# Reading an antibody interface on eukaryotic translation initiation factor 1

A loop glutamate, its charged side chain set between a greasy isoleucine and leucine, marks this site on eukaryotic translation initiation factor 1. The binder is an antibody Fv. All structures and outcomes here are computed, and none is measured at the bench.

Target: MSAIQNLQTFDPFADATKGDDRLPAGTEDYIHIRIQQRNGRKTLTTVQGIADDYDKKKLVKAFKKKFACNGTVIEHPEYGEVIQLQGDQRKNICQFLTDIELAKEEQLKVHGF

Starting design: VH: QVQLQESGPGLVKPSETLSLTCTVSGFSISFATWHWVRQAPGKGLEWLGVILPGGYTKYNTPFTSRLTISVDTSKNQFSLKLSSVTAADTAVYYCARLAYSGGDHWGQGTLVTVSS VL: EIVLTQSPDFQSVTPKEKVTITCRASQSVSNYLHWYQQKPDQSPKLLIKHATTLESGIPSRFSGSGSGTDFTLTINSLEAEDAATYYCQQINNFPYTFGQGTKLEIK

Here is the predicted structure of the unmutated complex.
Amino acid sequence: MSAIQNLQTFDPFADATKGDDRLPAGTEDYIHIRIQQRNGRKTLTTVQGIADDYDKKKLVKAFKKKFACNGTVIEHPEYGEVIQLQGDQRKNICQFLTDIELAKEEQLKVHGF
Amino acid sequence: QVQLQESGPGLVKPSETLSLTCTVSGFSISFATWHWVRQAPGKGLEWLGVILPGGYTKYNTPFTSRLTISVDTSKNQFSLKLSSVTAADTAVYYCARLAYSGGDHWGQGTLVTVSS
Amino acid sequence: EIVLTQSPDFQSVTPKEKVTITCRASQSVSNYLHWYQQKPDQSPKLLIKHATTLESGIPSRFSGSGSGTDFTLTINSLEAEDAATYYCQQINNFPYTFGQGTKLEIK
Repeated sequence: MSAIQNLQTFDPFADATKGDDRLPAGTEDYIHIRIQQRNGRKTLTTVQGIADDYDKKKLVKAFKKKFACNGTVIEHPEYGEVIQLQGDQRKNICQFLTDIELAKEEQLKVHGF
Repeated sequence: QVQLQESGPGLVKPSETLSLTCTVSGFSISFATWHWVRQAPGKGLEWLGVILPGGYTKYNTPFTSRLTISVDTSKNQFSLKLSSVTAADTAVYYCARLAYSGGDHWGQGTLVTVSS
Repeated sequence: EIVLTQSPDFQSVTPKEKVTITCRASQSVSNYLHWYQQKPDQSPKLLIKHATTLESGIPSRFSGSGSGTDFTLTINSLEAEDAATYYCQQINNFPYTFGQGTKLEIK
């Protein structure tokens, strides 16, 4: 808990905002799970593409409790609400989303290896 | 052990609201997805809807205007309300946890009869 | 909405014989297809998940096969306690749907 980073000021898409890995806005064919690192900062995991009719703040509460990590919802100008979690949570997120039937394995796109 | 138990009135008058509660023991309701399924006497299974962690709900098409599924985390319960019932809503109602990793868990079912 | 059609609706079978029940989906459900057993006055019981995976505690005489639109539940060497109604369920798309059921009776 004391290792909580400043999640609100970090933009996990700063390096990719030019559209190299981007999908068209408003199309939610995939849920994208990315890992981001910046100079001397701890790893962050982002989850992008969960449909807008989900309450992502409540979903983050479940992630934080289940994975024992910090997290928040950020608003991205192009991608909308994006879930941001402390650490490398890619495996945990994939397992949880499929377990709760929010997504299927083929709907999950994991980046940043 | 995960156990699910339906509770609620067994008789409901036409045009009123059918209200059922599923009490979950042995597992935190916040970590799984919870379903309602019903079965009219002598008929097959009919999926009604689901509530996911985070409060997302999805209802079967015929029920979208009448059905509400909700959760009470403090009581480890989730609930079904079906408004404007008719005799066609007479069925055994099951609550269920259908999560892949946790296996399949069903309540024993409760018969709800819609009659004057 | 994805319609699941089971075949047959009803079958009377001799113990120790092999039983095959089919489920056909109106569009692809990939491997997101479950099989359930329901005995009279009991809740459904999961047998096979994701088309082919046997649920823990289910006898090995039960097996599932198929993907896409065509699925099969097989009972090798039927036992008397296998008399029940069997349902397939797709979990590929909301709304989730069940097949109409297949009732097995013992001769």

H: and L: mark the binder's heavy and light chains, each numbered sequentially, and unprefixed residues belong to the target. Each mutant is made from the working design, the best one so far.

## Mutant 1: H:Phe31Asn and L:Tyr96Phe

H:Phe31 in CDR-H1 lies against Lys65 and Lys66, while L:Tyr96 in CDR-L3 hydrogen-bonds to Glu101. Are these edits expected to enhance or reduce affinity?

Prediction: They are expected to reduce it.

No reliable pose emerges. Asparagine offers the lysines less surface, and phenylalanine lacks the hydroxyl that reaches Glu101, so either edit could be responsible.

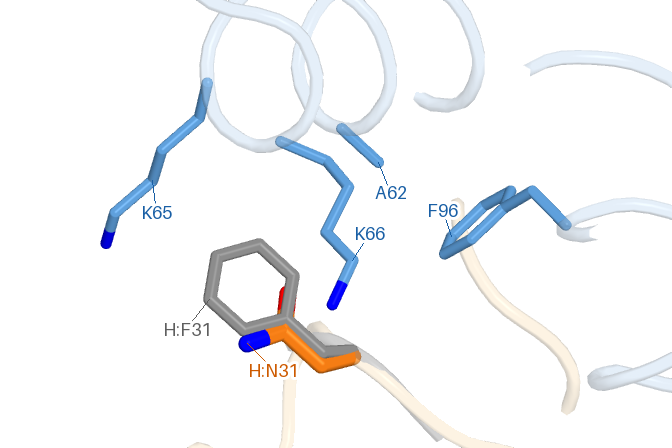
H:Phe31Asn is overlaid on the earlier pose, with the old side chain gray, the new one orange, and target residues Ala62, Lys65, Lys66 and Phe96 blue. Dashes in these pictures mark polar contacts in a single prediction; a bond that most other predictions lack is treated as absent in the text.

## Mutant 2: H:Leu98Asp and L:Asn93Asp

H:Leu98 in CDR-H3 grazes Glu101, and L:Asn93 in CDR-L3 has no lasting target partner. Do these edits weaken or strengthen binding?

Prediction: Modelled binding weakens.

The binder's placement becomes uncertain. Added negative charge may be unwelcome near Glu101.

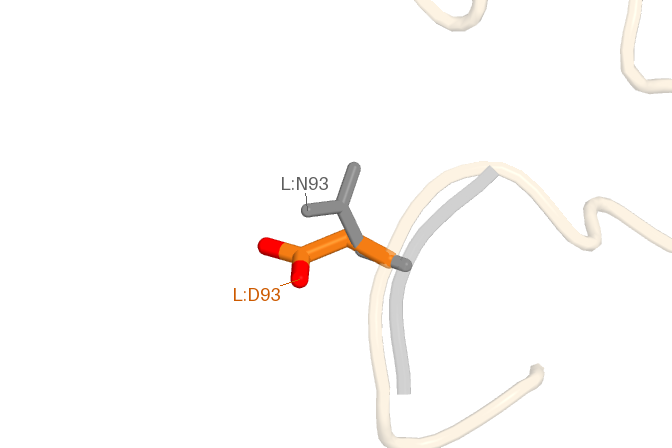
L:Asn93Asp is overlaid on the earlier pose, with no target residue close enough to draw.

## Mutant 3: H:Thr33Trp and L:Tyr32Phe

H:Thr33 in CDR-H1 touches Ile100 and hydrogen-bonds to its backbone. L:Tyr32 in CDR-L1 rests on Lys104 and hydrogen-bonds to Glu106. How does this mutant fare beside the working design?

Prediction: It fares worse.

Its contacts cannot be assigned reliably. Tryptophan may crowd the Ile100 region, and phenylalanine cannot keep the bond to Glu106.

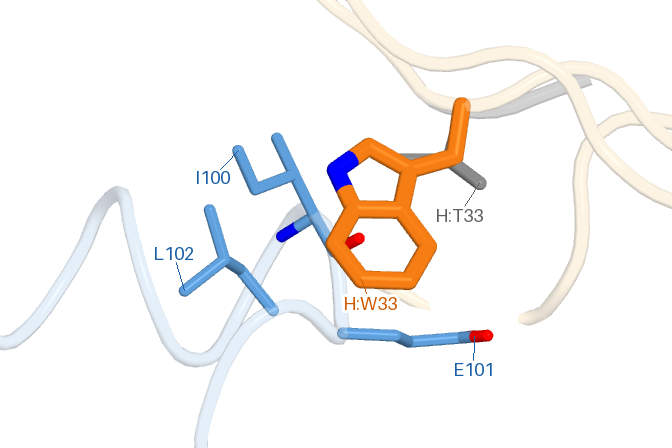
H:Thr33Trp is overlaid on the earlier pose beside Ile100, Glu101 and Leu102.

## Mutant 4: H:Phe31Trp and H:Gly54Arg

H:Phe31 contacts Lys65 and Lys66, while H:Gly54 in CDR-H2 brushes Asp55, Lys58 and Leu59. Do the edits leave binding better or worse?

Prediction: Computed binding is worse.

No clear arrangement results. Both edits add bulk that may not fit, and arginine could also repel Lys58.

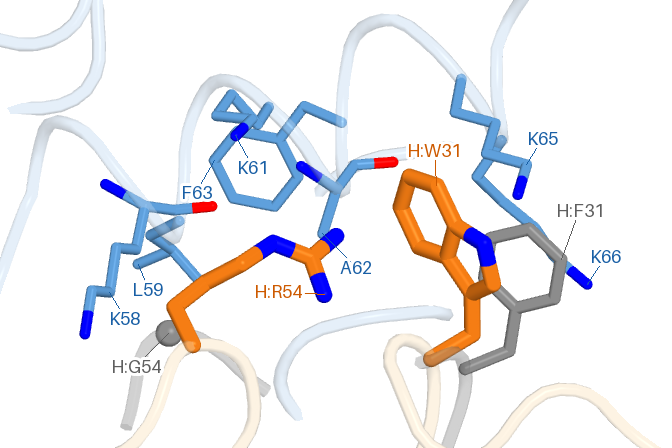
H:Phe31Trp and H:Gly54Arg are overlaid on the earlier pose near Lys58, Leu59, Lys65 and Lys66.

## Mutant 5: H:Phe31Glu and H:Thr33Ser

In CDR-H1, H:Phe31 leans on Lys65 and Lys66, and H:Thr33 bonds to the Ile100 backbone. Is this mutant an improvement or a regression?

Prediction: It is a large improvement and becomes the working design.

H:Glu31 forms a salt bridge with Lys66, while H:Ser33 touches Ile100 and hydrogen-bonds to Glu101. Elsewhere, H:Tyr100 meets Thr98 and H:Pro53 leaves Phe96. The new polar pairings may explain the gain, but neither edit can be credited alone.

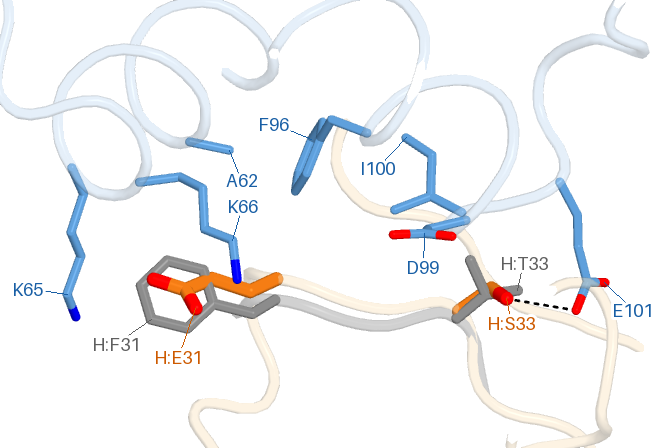
H:Phe31Glu and H:Thr33Ser appear with Lys65, Lys66, Ile100 and Glu101.

## Mutant 6: H:Tyr56Arg and H:Tyr100Gln

H:Tyr56 in CDR-H2 sits against Asp53 and Tyr54, and H:Tyr100 in CDR-H3 against Thr98. Do these edits improve complementarity at the interface?

Prediction: No, modelled binding worsens greatly.

The mutant has no dependable pose. Trading rings for flexible polar chains probably removes useful packing surface.

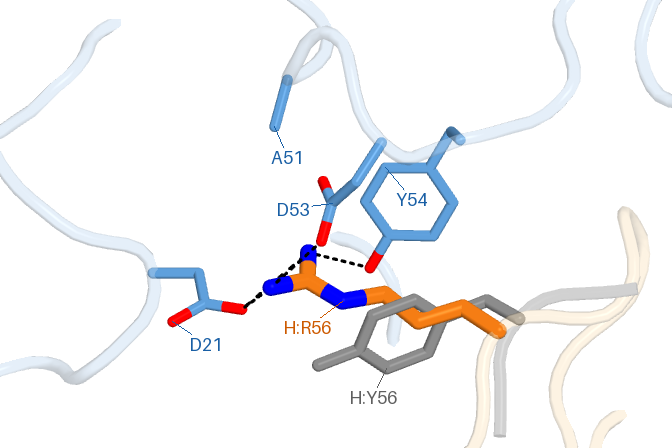
H:Tyr56Arg appears with Asp21, Ala51, Asp53 and Tyr54.

## Mutant 7: H:Ser33Tyr and L:Tyr32Pro

H:Ser33 engages Ile100 and Glu101, while L:Tyr32 engages Lys104 and Glu106. Is this pair expected to enhance or reduce affinity?

Prediction: It is expected to reduce it sharply.

Where the binder sits is unclear. Tyrosine may be too large for the serine's space, and proline gives up both the light-chain ring and its hydroxyl.

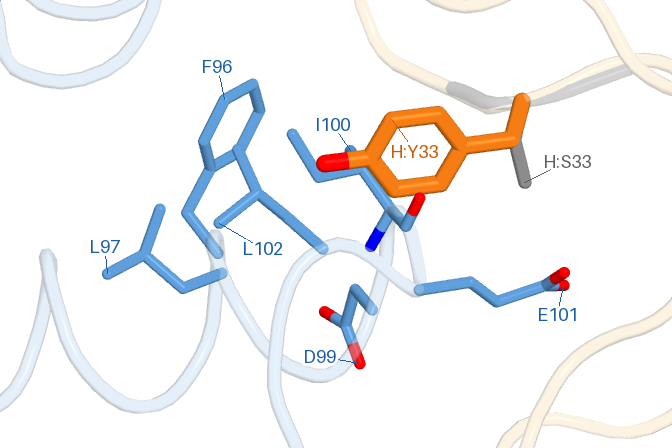
H:Ser33Tyr is overlaid on the earlier pose near Phe96, Ile100, Glu101 and Leu102.

## Mutant 8: H:Ala99Lys

H:Ala99 in CDR-H3 makes no consistent contact with the target. Does lysine here weaken or strengthen binding?

Prediction: Computed binding weakens.

H:Lys99 only skims Glu101, and the backbone of L:Ile91 loses a hydrogen bond to Lys104. The longer side chain may disturb its neighbours without earning a salt bridge in return.

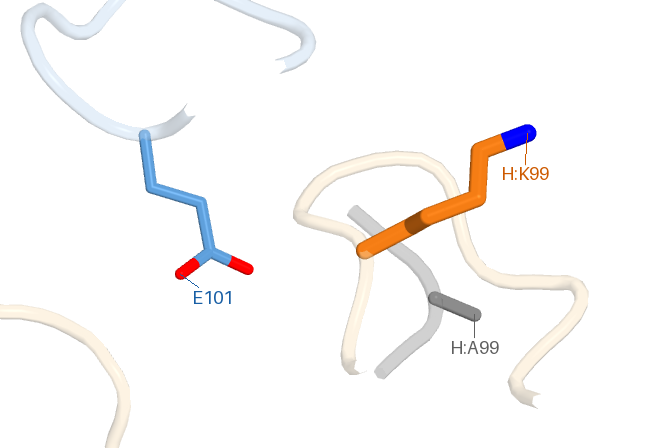
H:Ala99Lys appears with Glu101.

## Mutant 9: H:Ser28Thr and H:Leu52Tyr

H:Ser28 in CDR-H1 just reaches Lys65, and H:Leu52 in CDR-H2 nestles against Tyr54 and Leu102. How does this mutant compare with the working design?

Prediction: It fares far worse.

No trustworthy pose results. Crowding of the hydrophobic patch by tyrosine is plausible, though the threonine may also contribute.

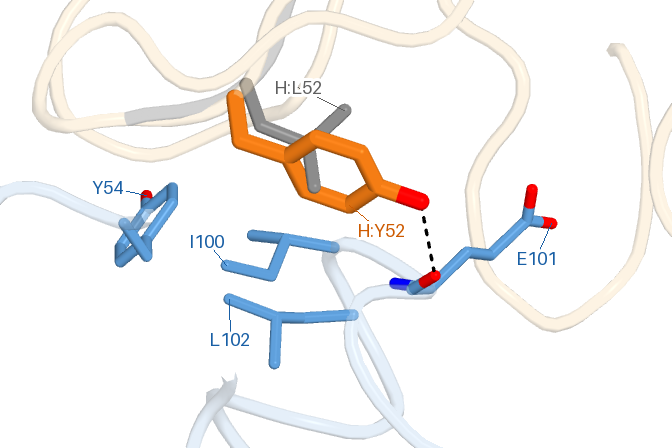
H:Leu52Tyr appears with Tyr54, Ile100, Glu101 and Leu102.

## Mutant 10: H:Tyr56Trp and H:Ser101Thr

H:Tyr56 contacts Asp53 and Tyr54, while H:Ser101 in CDR-H3 hydrogen-bonds to Asp99. Is binding left better or worse?

Prediction: Modelled binding is worse.

The pose shifts, with H:Trp56 against Tyr54, Lys58 and Leu59 and H:Thr101 lacking a steady partner. The H:Gly54 backbone bonds to Lys58, and H:Lys58 gains a salt bridge to Asp53. However, H:Ser33 loses Ile100 and Glu101, and H:Leu52 loses Leu102. The gains seem not to repay the losses around Glu101.

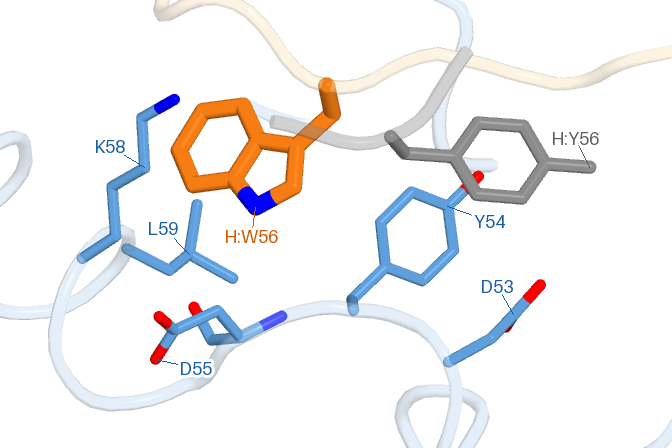
H:Tyr56Trp appears with Asp53, Tyr54, Asp55, Lys58 and Leu59.

## Mutant 11: H:Glu31Ala and H:Leu52Pro

H:Glu31 pairs with Lys66, and H:Leu52 touches Tyr54 and Leu102. Is this mutant an improvement or a regression?

Prediction: It is a large regression.

H:Ala31 merely brushes Lys66 and Phe96, and H:Pro52 keeps only Tyr54. H:Ser33 switches its hydrogen bond from Glu101 to the Ile100 backbone, L:Tyr96 loses its bond to Glu101, and L:Ile91 loses its bond to Lys104. These losses probably outweigh a new salt bridge between H:Lys58 and Asp53.

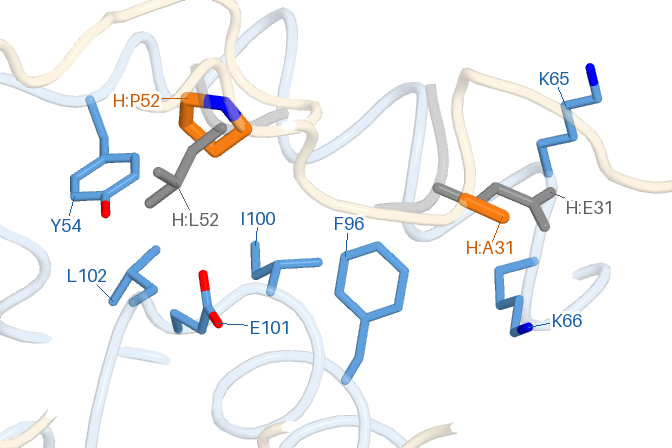
H:Leu52Pro and H:Glu31Ala appear with Tyr54, Lys66, Phe96 and Leu102.

## Mutant 12: H:Tyr56Arg

The H:Tyr56 ring lies along Asp53 and Tyr54. Does arginine alone improve complementarity here?

Prediction: No, computed binding worsens greatly.

The pose is again uncertain, so this edit could by itself account for mutant 6. The patch seems to prefer an aromatic face to a positive charge, despite the acidic Asp53.

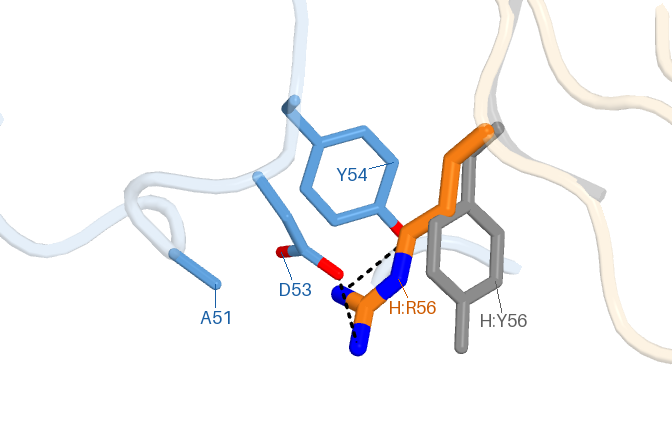
H:Tyr56Arg appears with Ala51, Asp53 and Tyr54.

## Mutant 13: H:Leu98Pro

H:Leu98 makes only glancing contact with Glu101. Is proline expected to enhance or reduce affinity?

Prediction: It is expected to enhance it, and this mutant becomes the working design.

H:Pro98 settles against Glu101, while H:Leu52 leaves Tyr54. Proline restricts the backbone and may hold CDR-H3 in a suitable shape, without the charge that aspartate brings in mutant 2.

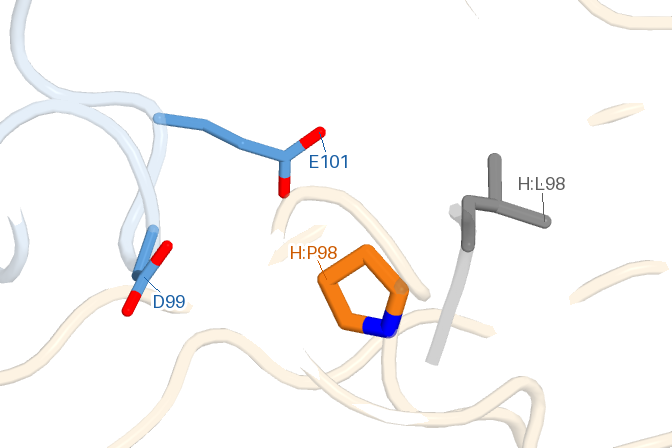
H:Leu98Pro appears with Asp99 and Glu101.

## Mutant 14: H:Glu31Phe and H:Ser101Pro

H:Glu31 lies against Lys66 in a salt bridge, and H:Ser101 hydrogen-bonds to Asp99. Do these edits weaken or strengthen binding?

Prediction: Modelled binding strengthens, and both edits join the working design.

The restored H:Phe31 covers Lys65, Lys66 and Phe96. H:Pro101 rests on Asp99, while H:Pro98 no longer presses on Glu101. Broader packing or a stiffer loop may outweigh the lost polar bonds. The salt bridge from mutant 5 thus appears dispensable.

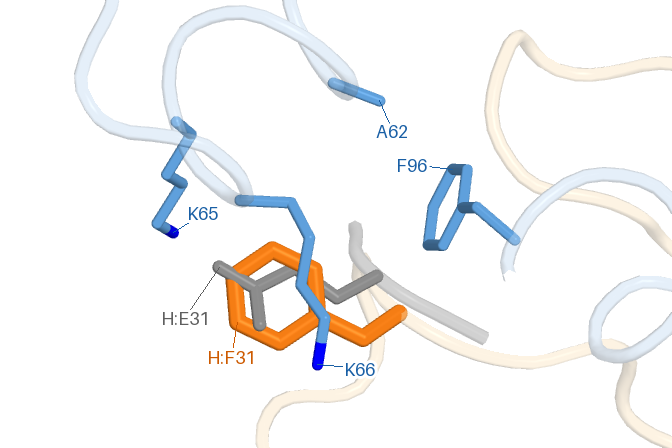
H:Glu31Phe appears with Ala62, Lys65, Lys66 and Phe96.

## Mutant 15: H:Pro53Phe

H:Pro53 in CDR-H2 sits on Ile100. How does the phenylalanine mutant fare beside the working design?

Prediction: It fares far worse.

The binder cannot be placed with confidence. The larger ring may not fit, or the loop may need proline to keep its shape.

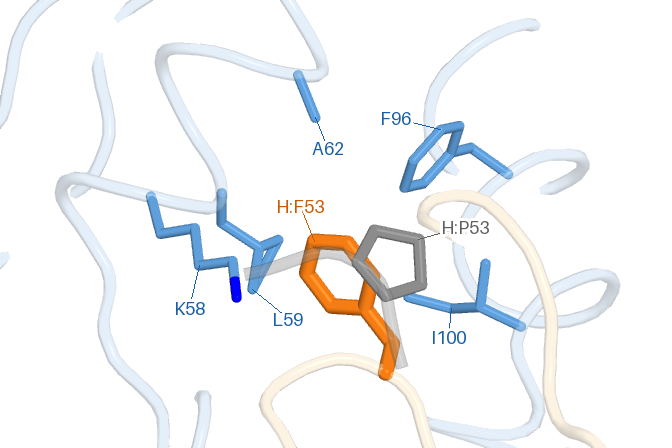
H:Pro53Phe appears with Lys58, Leu59, Ala62, Phe96 and Ile100.

## Mutant 16: H:Leu52Ile

H:Leu52 now contacts Ile100 and Leu102. Does its isomer leave binding better or worse?

Prediction: Computed binding is worse.

H:Ile52 keeps those partners and adds Tyr54, and H:Gly54 gains a backbone-to-backbone hydrogen bond with Asp55. The contacts do not explain the decline.

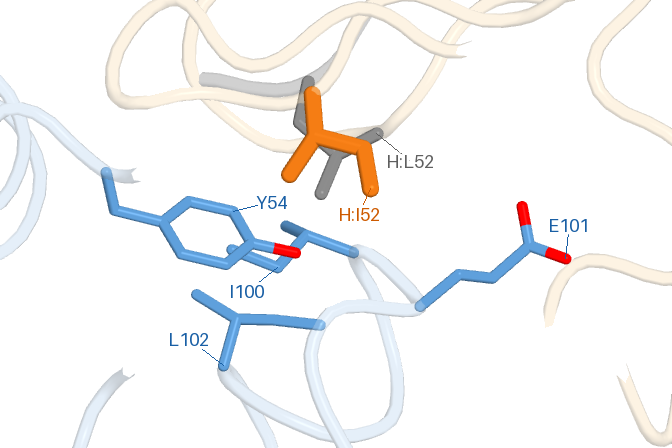
H:Leu52Ile appears with Tyr54, Ile100, Glu101 and Leu102.

## What this target wants from a binder

Mutant 14 is the best design overall, ranking far above the start with a confidently predicted interface. It carries H:Thr33Ser, H:Leu98Pro and H:Ser101Pro.

Final design: VH: QVQLQESGPGLVKPSETLSLTCTVSGFSISFASWHWVRQAPGKGLEWLGVILPGGYTKYNTPFTSRLTISVDTSKNQFSLKLSSVTAADTAVYYCARPAYPGGDHWGQGTLVTVSS VL: EIVLTQSPDFQSVTPKEKVTITCRASQSVSNYLHWYQQKPDQSPKLLIKHATTLESGIPSRFSGSGSGTDFTLTINSLEAEDAATYYCQQINNFPYTFGQGTKLEIK

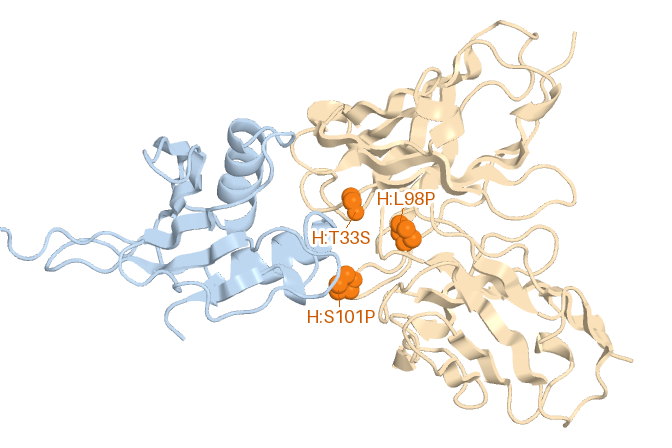
The final complex shows the target in pale blue, the binder in pale orange, and side chains that differ from the start as orange spheres.

Around Glu101, the predictions favor hydrogen-bond donors: the small H:Ser33, along with H:His35 and L:Tyr96. Beside these they favor compact nonpolar side chains, with H:Leu52 on Ile100 and Leu102 and H:Pro53 on Ile100.

Farther out, they favor aromatic rings. H:Phe31 meets Lys65, Lys66 and Phe96, and H:Tyr56 meets Asp53 and Tyr54. L:Tyr32 bonds to Glu106 and rests on Lys104, which the L:Asn92 backbone also holds. In CDR-H3 they favor H:Pro98, with H:Tyr100 and H:Pro101 against Asp99, although H:Pro101 is never tested alone.

Single edits argue against H:Arg56, H:Lys99, H:Phe53 and even the conservative H:Ile52. Paired edits caution, less firmly, against replacing H:Ser33 or H:Leu52 with large rings, removing the hydroxyls of L:Tyr32 and L:Tyr96, or adding an acid near Glu101. Above all, the predictions favor preserving the fit around Ile100, Glu101 and Leu102 over gaining charge pairs elsewhere.